The target is a ClpX-type ZB domain-containing protein from Archaeoglobus.

Target sequence: MVKISEIDAKSMWDNTKQDLPAHQRILSEIVFSNAGSHKVCWICGNEKDIFLISSVMDNGKQMQAILCENCLMIQENTGLRVVESEKIE

The starting design is a 92-residue minibinder: PLSGLSHKEIMTTLQLIALAVSKKMKSEDQIPALAKEEVENFSPETRKKGRIVIKMILKLAIKRGYSEAEATEILRGIIKQQIELVNFLLNN

The predicted pose of the binder on its target:
């Protein structure tokens, strides 16, 4: 398990958002605004059972994200190359 | 919040739109028009939420500097992702 502060989650988002497609950026911005937090699943806003995900893009660049278990499984099924996942406490 | 809806209400509404669209679409090109049309077929309270969610997505995209055409593509991408989520949940 890993501890992630709100500041860490915000920084992770700020560093990653430019690598995401526009629809994902817009959806995640809505999610964060309505949750009042970046320490949530970036896709659905779930606050519980969330994971810190490290993945590798096709160009070899690593990126990090926060996903709940369901969204992680969907992303892996649709081609996300997960290197490491760790539950956020 | 951007809309007065909770994040759960926003996500639930998106999933309902996605489900309705997935039942009728023949291609992904139809997604934006079908999303707007299917919202009008919801019960009155759900219809109000659907209009708010679609409007919020398009307005935020415009606020972020996207053209109207790009905002429509963003809406399509969001609904497509929700169709994938709903299909996953229904099959697992």
């Amino acid at each position: 398990m890993v501890k992630i502060s709100e500041i860490d989650a915000k920084s992770m988002w700020d560093n990653t958002k430019q690598d995401l497609p526009a629809h994902q950026r817009i959806l995640s911005e809505i999610v964060f605004s309505n949750a009042g937090s970046h320490k949530v699943c970036w896709i659905c806003g779930n606050e519980k059972d969330i994971f810190l995900i490290s993945s590798v893009m096709d160009n070899g660049k690593q990126m990090q994200a926060i996903l709940c278990e369901n969204c992680l499984m969907i992303q892996e099924n649709t081609g996300l190359r997960v290197v490491e996942s760790e539950k956020i406490e | 919040p951007l809309s007065g809806l909770s994040h759960k209400e926003i996500m639930t509404t998106l999933q309902l739109i996605a489900l309705a669209v997935s039942k009728k679409m023949k291609s992904e090109d139809q997604i934006p028009a079908l999303a707007k049309e299917e919202v009008e077929n919801f019960s009155p309270e759900t219809r109000k939420k659907g209009r708010i969610v679609i409007k919020m997505i398009l307005k935020l995209a415009i606020k972020r500097g996207y053209s109207e055409a790009e905002a429509t593509e963003i809406l399509r991408g969001i609904i497509k992702q929700q169709i994938e989520l709903v299909n996953f949940l229904l099959n697992n």

The site comprises a target helix running from Ala22 to Ala35, a loop from Ile43 to Gly45, and a second helical stretch around Met73 and Ile74. The binder meets it mainly with helices 1, 3 and 4. All structures and outcomes here are computed, and none comes from an experiment.

## Design 1

Problem: Should F88I be avoided?

Solution: Not necessarily; it is predicted to be neutral. In binder helix 4, isoleucine rests against target Met73 and Ile74 just as Phe88 does, so this greasy patch seems not to need an aromatic ring. The starting design remains the running best.

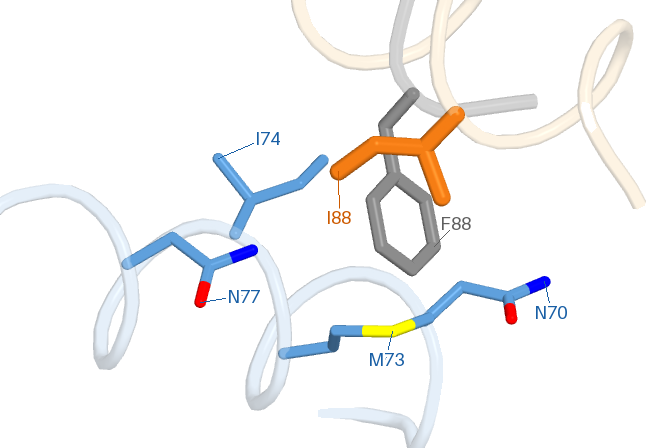
F88I beside target Asn70, Met73, Ile74 and Asn77, with the old side chain gray, the new one orange and target residues blue. Throughout, dashed lines are the polar contacts of just the one model drawn; some don't hold up in repeat predictions, and the text doesn't count them.

## Design 2

Problem: Is I78T a neutral change for binding?

Solution: No, it is predicted to be highly detrimental. Ile78, in binder helix 4, lies against target His23 and Leu27; with threonine, no reliable bound arrangement emerges. A hydroxyl probably suits this nonpolar contact poorly. Ile78 stays.

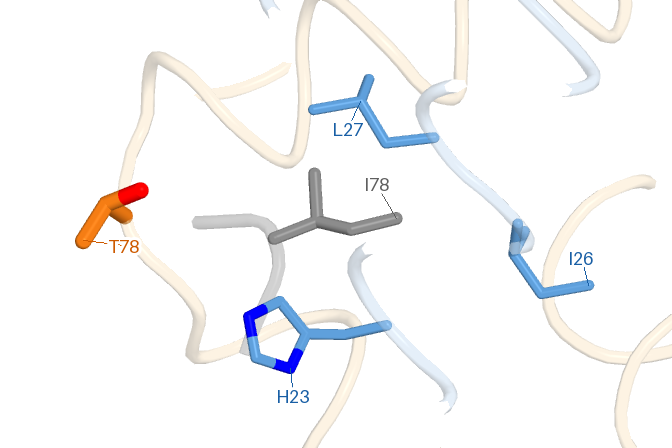
I78T laid onto the earlier design's pose, near target His23, Ile26 and Leu27.

## Design 3

Problem: Does I57D improve or worsen binding?

Solution: It greatly worsens predicted binding. Ile57, in binder helix 3, touches target Ile30, while the aspartate variant cannot be placed on the target with confidence. Burying a charge against hydrocarbon is the likely cost, so Ile57 is retained.

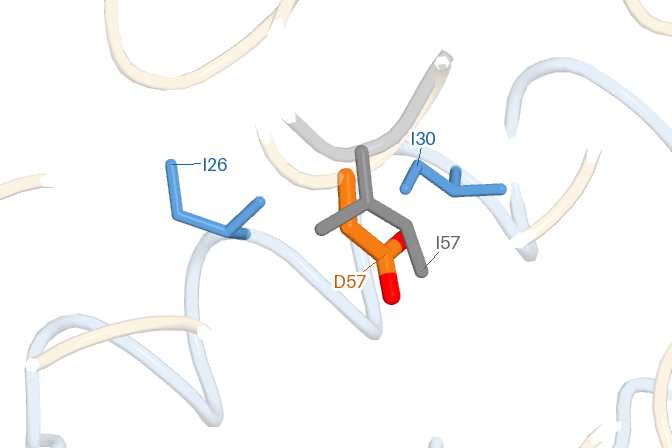
I57D near target Ile26 and Ile30.

## Design 4

Problem: Is I10K a good idea or a bad idea?

Solution: Neither, really; modelled binding holds steady. Ile10, in binder helix 1, contacts target Ile30 and Asn34. Lysine leaves Ile30 but stays against Asn34 and hydrogen-bonds to it. Elsewhere, binder Leu2 loses target Ile30 and Ser33, binder Leu5 loses its backbone hydrogen bond to Asn34, and binder Ile78 gains target Ile26. Gains and losses may cancel, and the running best is unchanged.

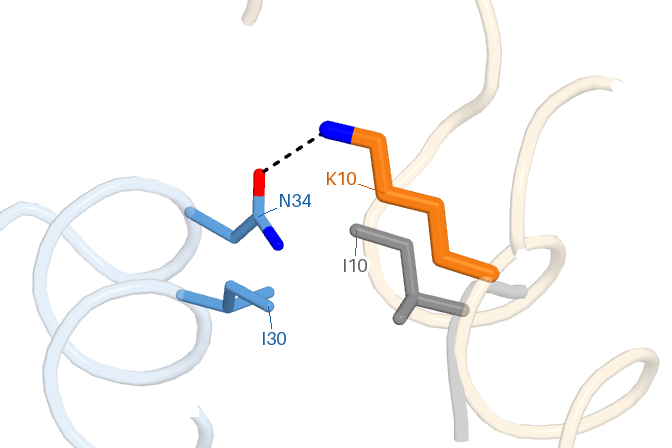
I10K beside target Ile30 and Asn34.

## Design 5

Problem: In the model, does I78D tighten or loosen the complex?

Solution: It loosens the modelled complex severely. Where isoleucine nestles against target His23 and Leu27, aspartate leaves the binder without a dependable pose. As with threonine, polarity seems unwelcome here, and the substitution is dropped.

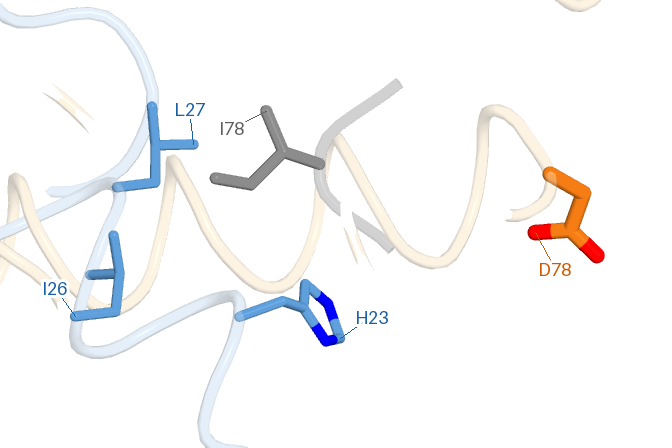
I78D overlaid on the earlier design's pose, with target His23, Ile26 and Leu27.

## Design 6

Problem: Should I78V be avoided?

Solution: Not necessarily; predicted binding is about the same. Valine preserves both contacts, with target His23 and Leu27. It is nearly threonine's shape, which suggests that polarity, more than lost bulk, explains the I78T result. The running best keeps isoleucine.

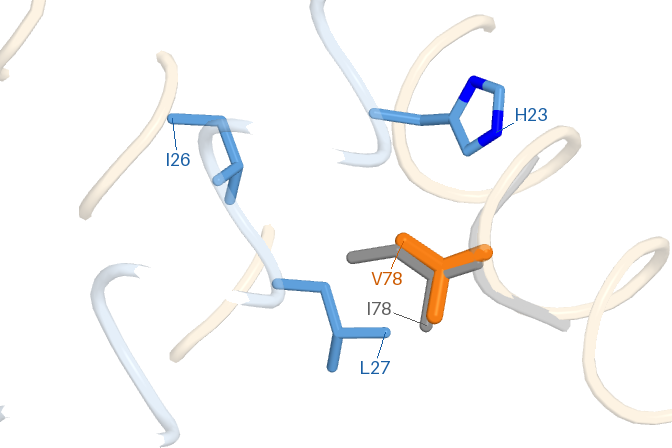
I78V beside target His23, Ile26 and Leu27.

## Design 7

Problem: Is L89K neutral as far as binding goes?

Solution: Yes, it is computed to be neutral. Leu89, in binder helix 4, only grazes target Asn70, and so does lysine. A charge is probably easy to accommodate at this fringe. Leu89 stays.

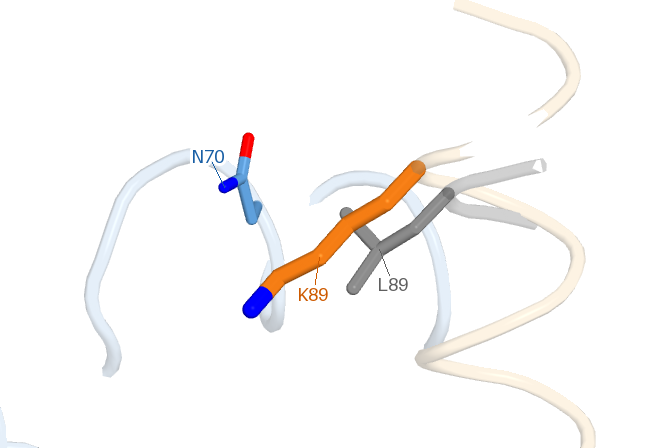
L89K near target Asn70.

## Design 8

Problem: Can you tell whether F88M improves or worsens binding?

Solution: Neither; it looks neutral in the prediction. Methionine keeps phenylalanine's contacts with target Met73 and Ile74 and also reaches Asn70. The patch appears to accept varied hydrophobic shapes, and the starting design is still the running best.

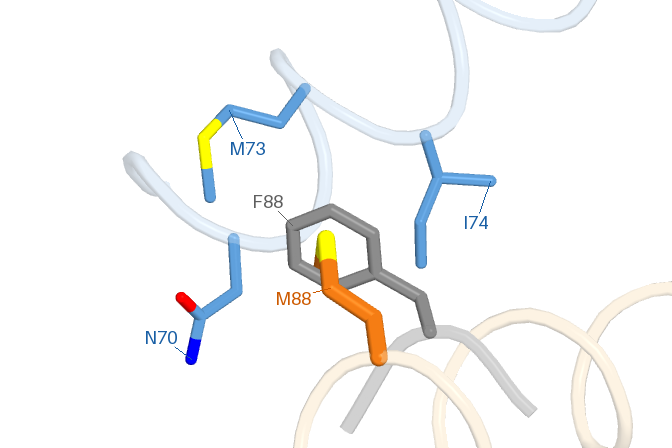
F88M beside target Asn70, Met73 and Ile74.

## Design 9

Problem: G77L: good idea or bad idea for binding?

Solution: Good idea; predicted affinity rises. Gly77, in binder helix 4, has no side chain and hardly reaches target His23, whereas leucine packs against it. Covering that ring plausibly helps, and leucine also favors a helix more than glycine does. G77L enters the running best.

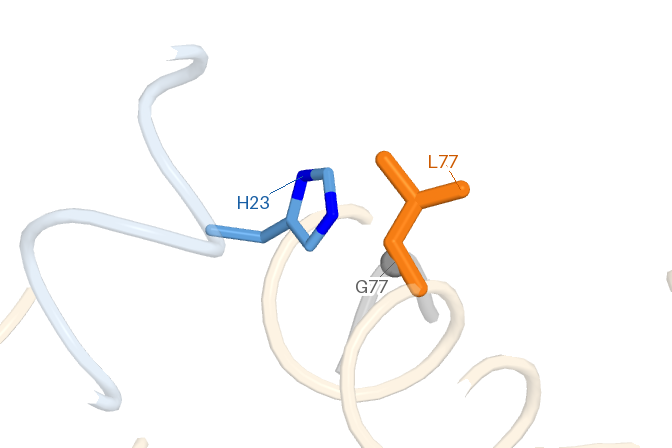
G77L beside target His23.

## Design 10

Problem: Does Q81I tighten or loosen the computed complex?

Solution: It loosens the computed complex. Gln81, in binder helix 4, hydrogen-bonds to target Gln24 and leans on Ile43; isoleucine trades both for His23. Binder residues 7, 11 and 60 also lose contact with target Ala35, Leu27 and Glu29, respectively, though binder Arg64 gains packing with Glu29. Losing the amide's hydrogen bond is a likely cause, so Gln81 stays.

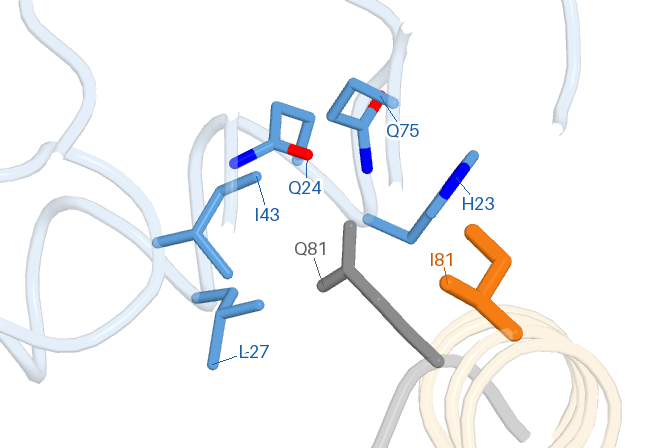
Q81I among target His23, Gln24, Leu27, Ile43 and Gln75.

## Design 11

Problem: Should I57V be avoided?

Solution: Not necessarily; the model treats it as neutral. Valine still touches target Ile30, although binder Leu5 loses its backbone hydrogen bond to target Asn34. Set beside I57D, this suggests that nonpolar character matters more than exact size. The running best retains Ile57.

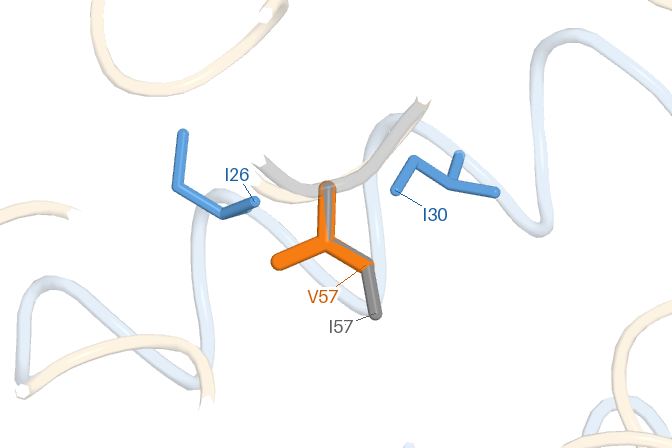
I57V near target Ile26 and Ile30.

## Design 12

Problem: Is S3P a neutral change for binding?

Solution: Yes, the prediction is neutral. Ser3, in the binder's opening loop, hydrogen-bonds to target Asn34, while proline makes no lasting contact. Binder Leu5 also lets go of Asn34, and binder Ile10 of Ile30. Binder Met11 shifts from target Leu27 to Val31, and binder Ile78 gains Ile26. The loop's hydrogen bonds appear dispensable, but with no gain, Ser3 stays.

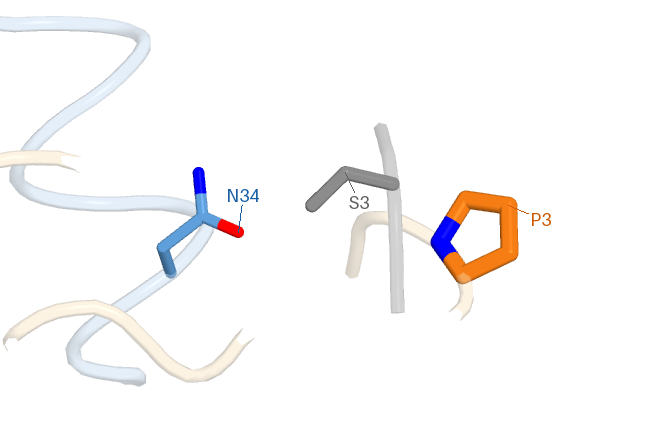
S3P near target Asn34.

## Design 13

Problem: Does L89E improve or worsen binding?

Solution: Neither; predicted binding scarcely moves. Glutamate turns leucine's glancing contact with target Asn70 into a hydrogen bond. At the interface's edge, such a bond may be worth little more than the bonds to water it replaces. It is not carried forward.

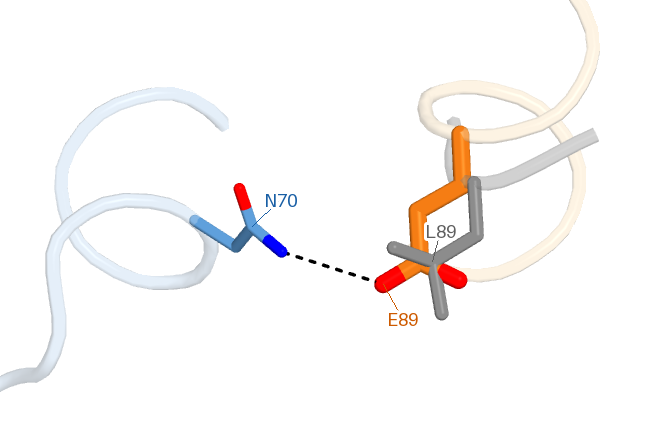
L89E beside target Asn70.

## Design 14

Problem: Is Q82M a good idea or a bad idea?

Solution: Good idea; modelled affinity goes up. In binder helix 4, both Gln82 and methionine merely brush target Leu27 and Ile43. Meanwhile, binder Met11 loses Leu27 and binder Gln81 loses Ile43. The contacts do not explain the gain, though methionine may suit these nonpolar neighbors better. Q82M joins G77L in the running best.

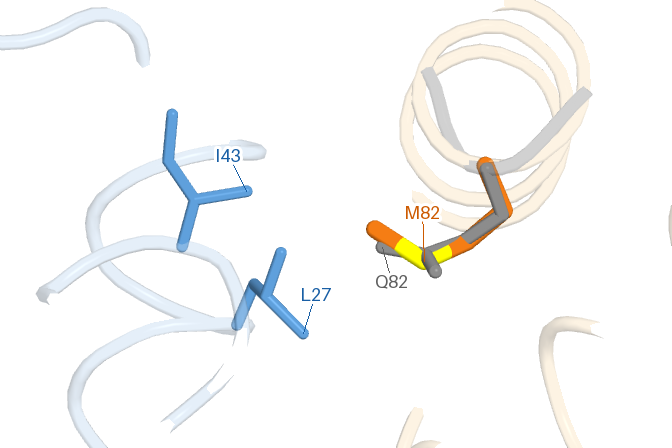
Q82M near target Leu27 and Ile43.

## Design 15

Problem: In the model, does L89I tighten or loosen the complex?

Solution: Neither; the modelled complex is about as tight as before. Isoleucine, like leucine, only skims target Asn70, while binder Gln81 regains target Ile43. Position 89 again seems indifferent to chemistry, and the running best stands.

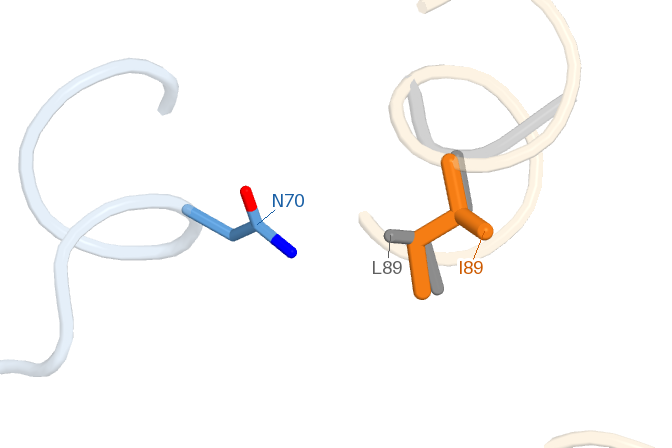
L89I near target Asn70.

## Design 16

Problem: Should H7L be avoided?

Solution: No, it boosts predicted binding. His7, in binder helix 1, sits against target Asn34, Ala35 and Gly45 and hydrogen-bonds to the Gly45 backbone. Leucine gives up that bond, keeps the packing and adds Val31. Binder Tyr66 and Gln81 gain target Ile26 and Ile43, respectively, while binder Leu2 and Ser3 lose their contacts with the target helix. A better hydrophobic fit probably outweighs the lost bonds, and H7L is kept.

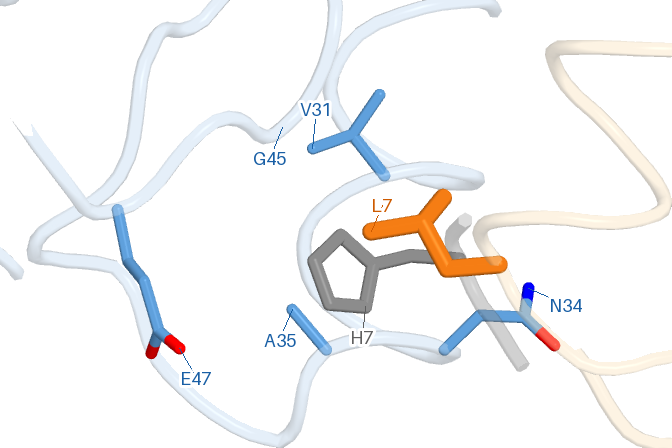
H7L among target Val31, Asn34, Ala35, Gly45 and Glu47.

## What the target wants

The best design overall is H7L/G77L/Q82M. It is predicted to bind far better than the starting design, with a confidently modelled interface.

Final sequence: PLSGLSLKEIMTTLQLIALAVSKKMKSEDQIPALAKEEVENFSPETRKKGRIVIKMILKLAIKRGYSEAEATEILRLIIKQMIELVNFLLNN

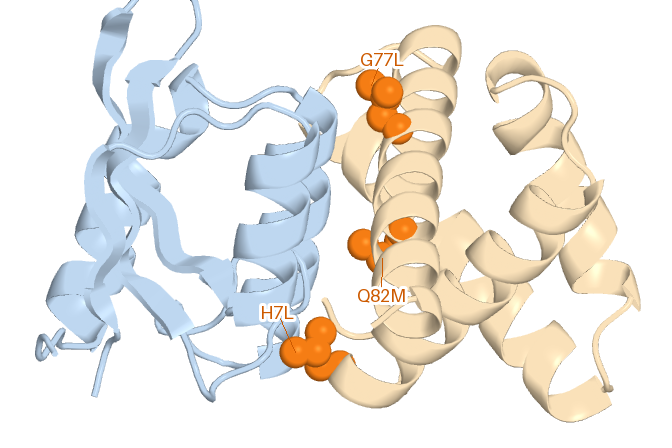
The whole final complex, with the target pale blue, the binder pale orange and the side chains that differ from the start as orange spheres.

The predictions favor nonpolar cover along the target helix from His23 to Ala35. Binder positions 57 and 78 want a hydrophobic side chain, either isoleucine or valine. Leucine is favored at 77, against target His23, and at 7, beside target Val31. Methionine is favored at 82, for less clear reasons. Binder position 88 accepts phenylalanine, isoleucine or methionine against target Met73 and Ile74.

Among polar contacts, the predictions favor keeping binder Gln81 paired with target Gln24. Binder Arg64 forms a salt bridge with target Glu29, and binder Tyr66 hydrogen-bonds to target Arg25. Neither is varied here, nor are the packing residues Met11, Met56, Leu60, Ile74 and Leu85 of the binder, so their importance is inferred from structure alone.

Binder positions 3, 10 and 89 tolerate the substitutions tried, and new hydrogen bonds at 10 or 89 bring no net predicted gain. The changes to avoid, according to the predictions, are aspartate at 57, aspartate or threonine at 78, and isoleucine at 81.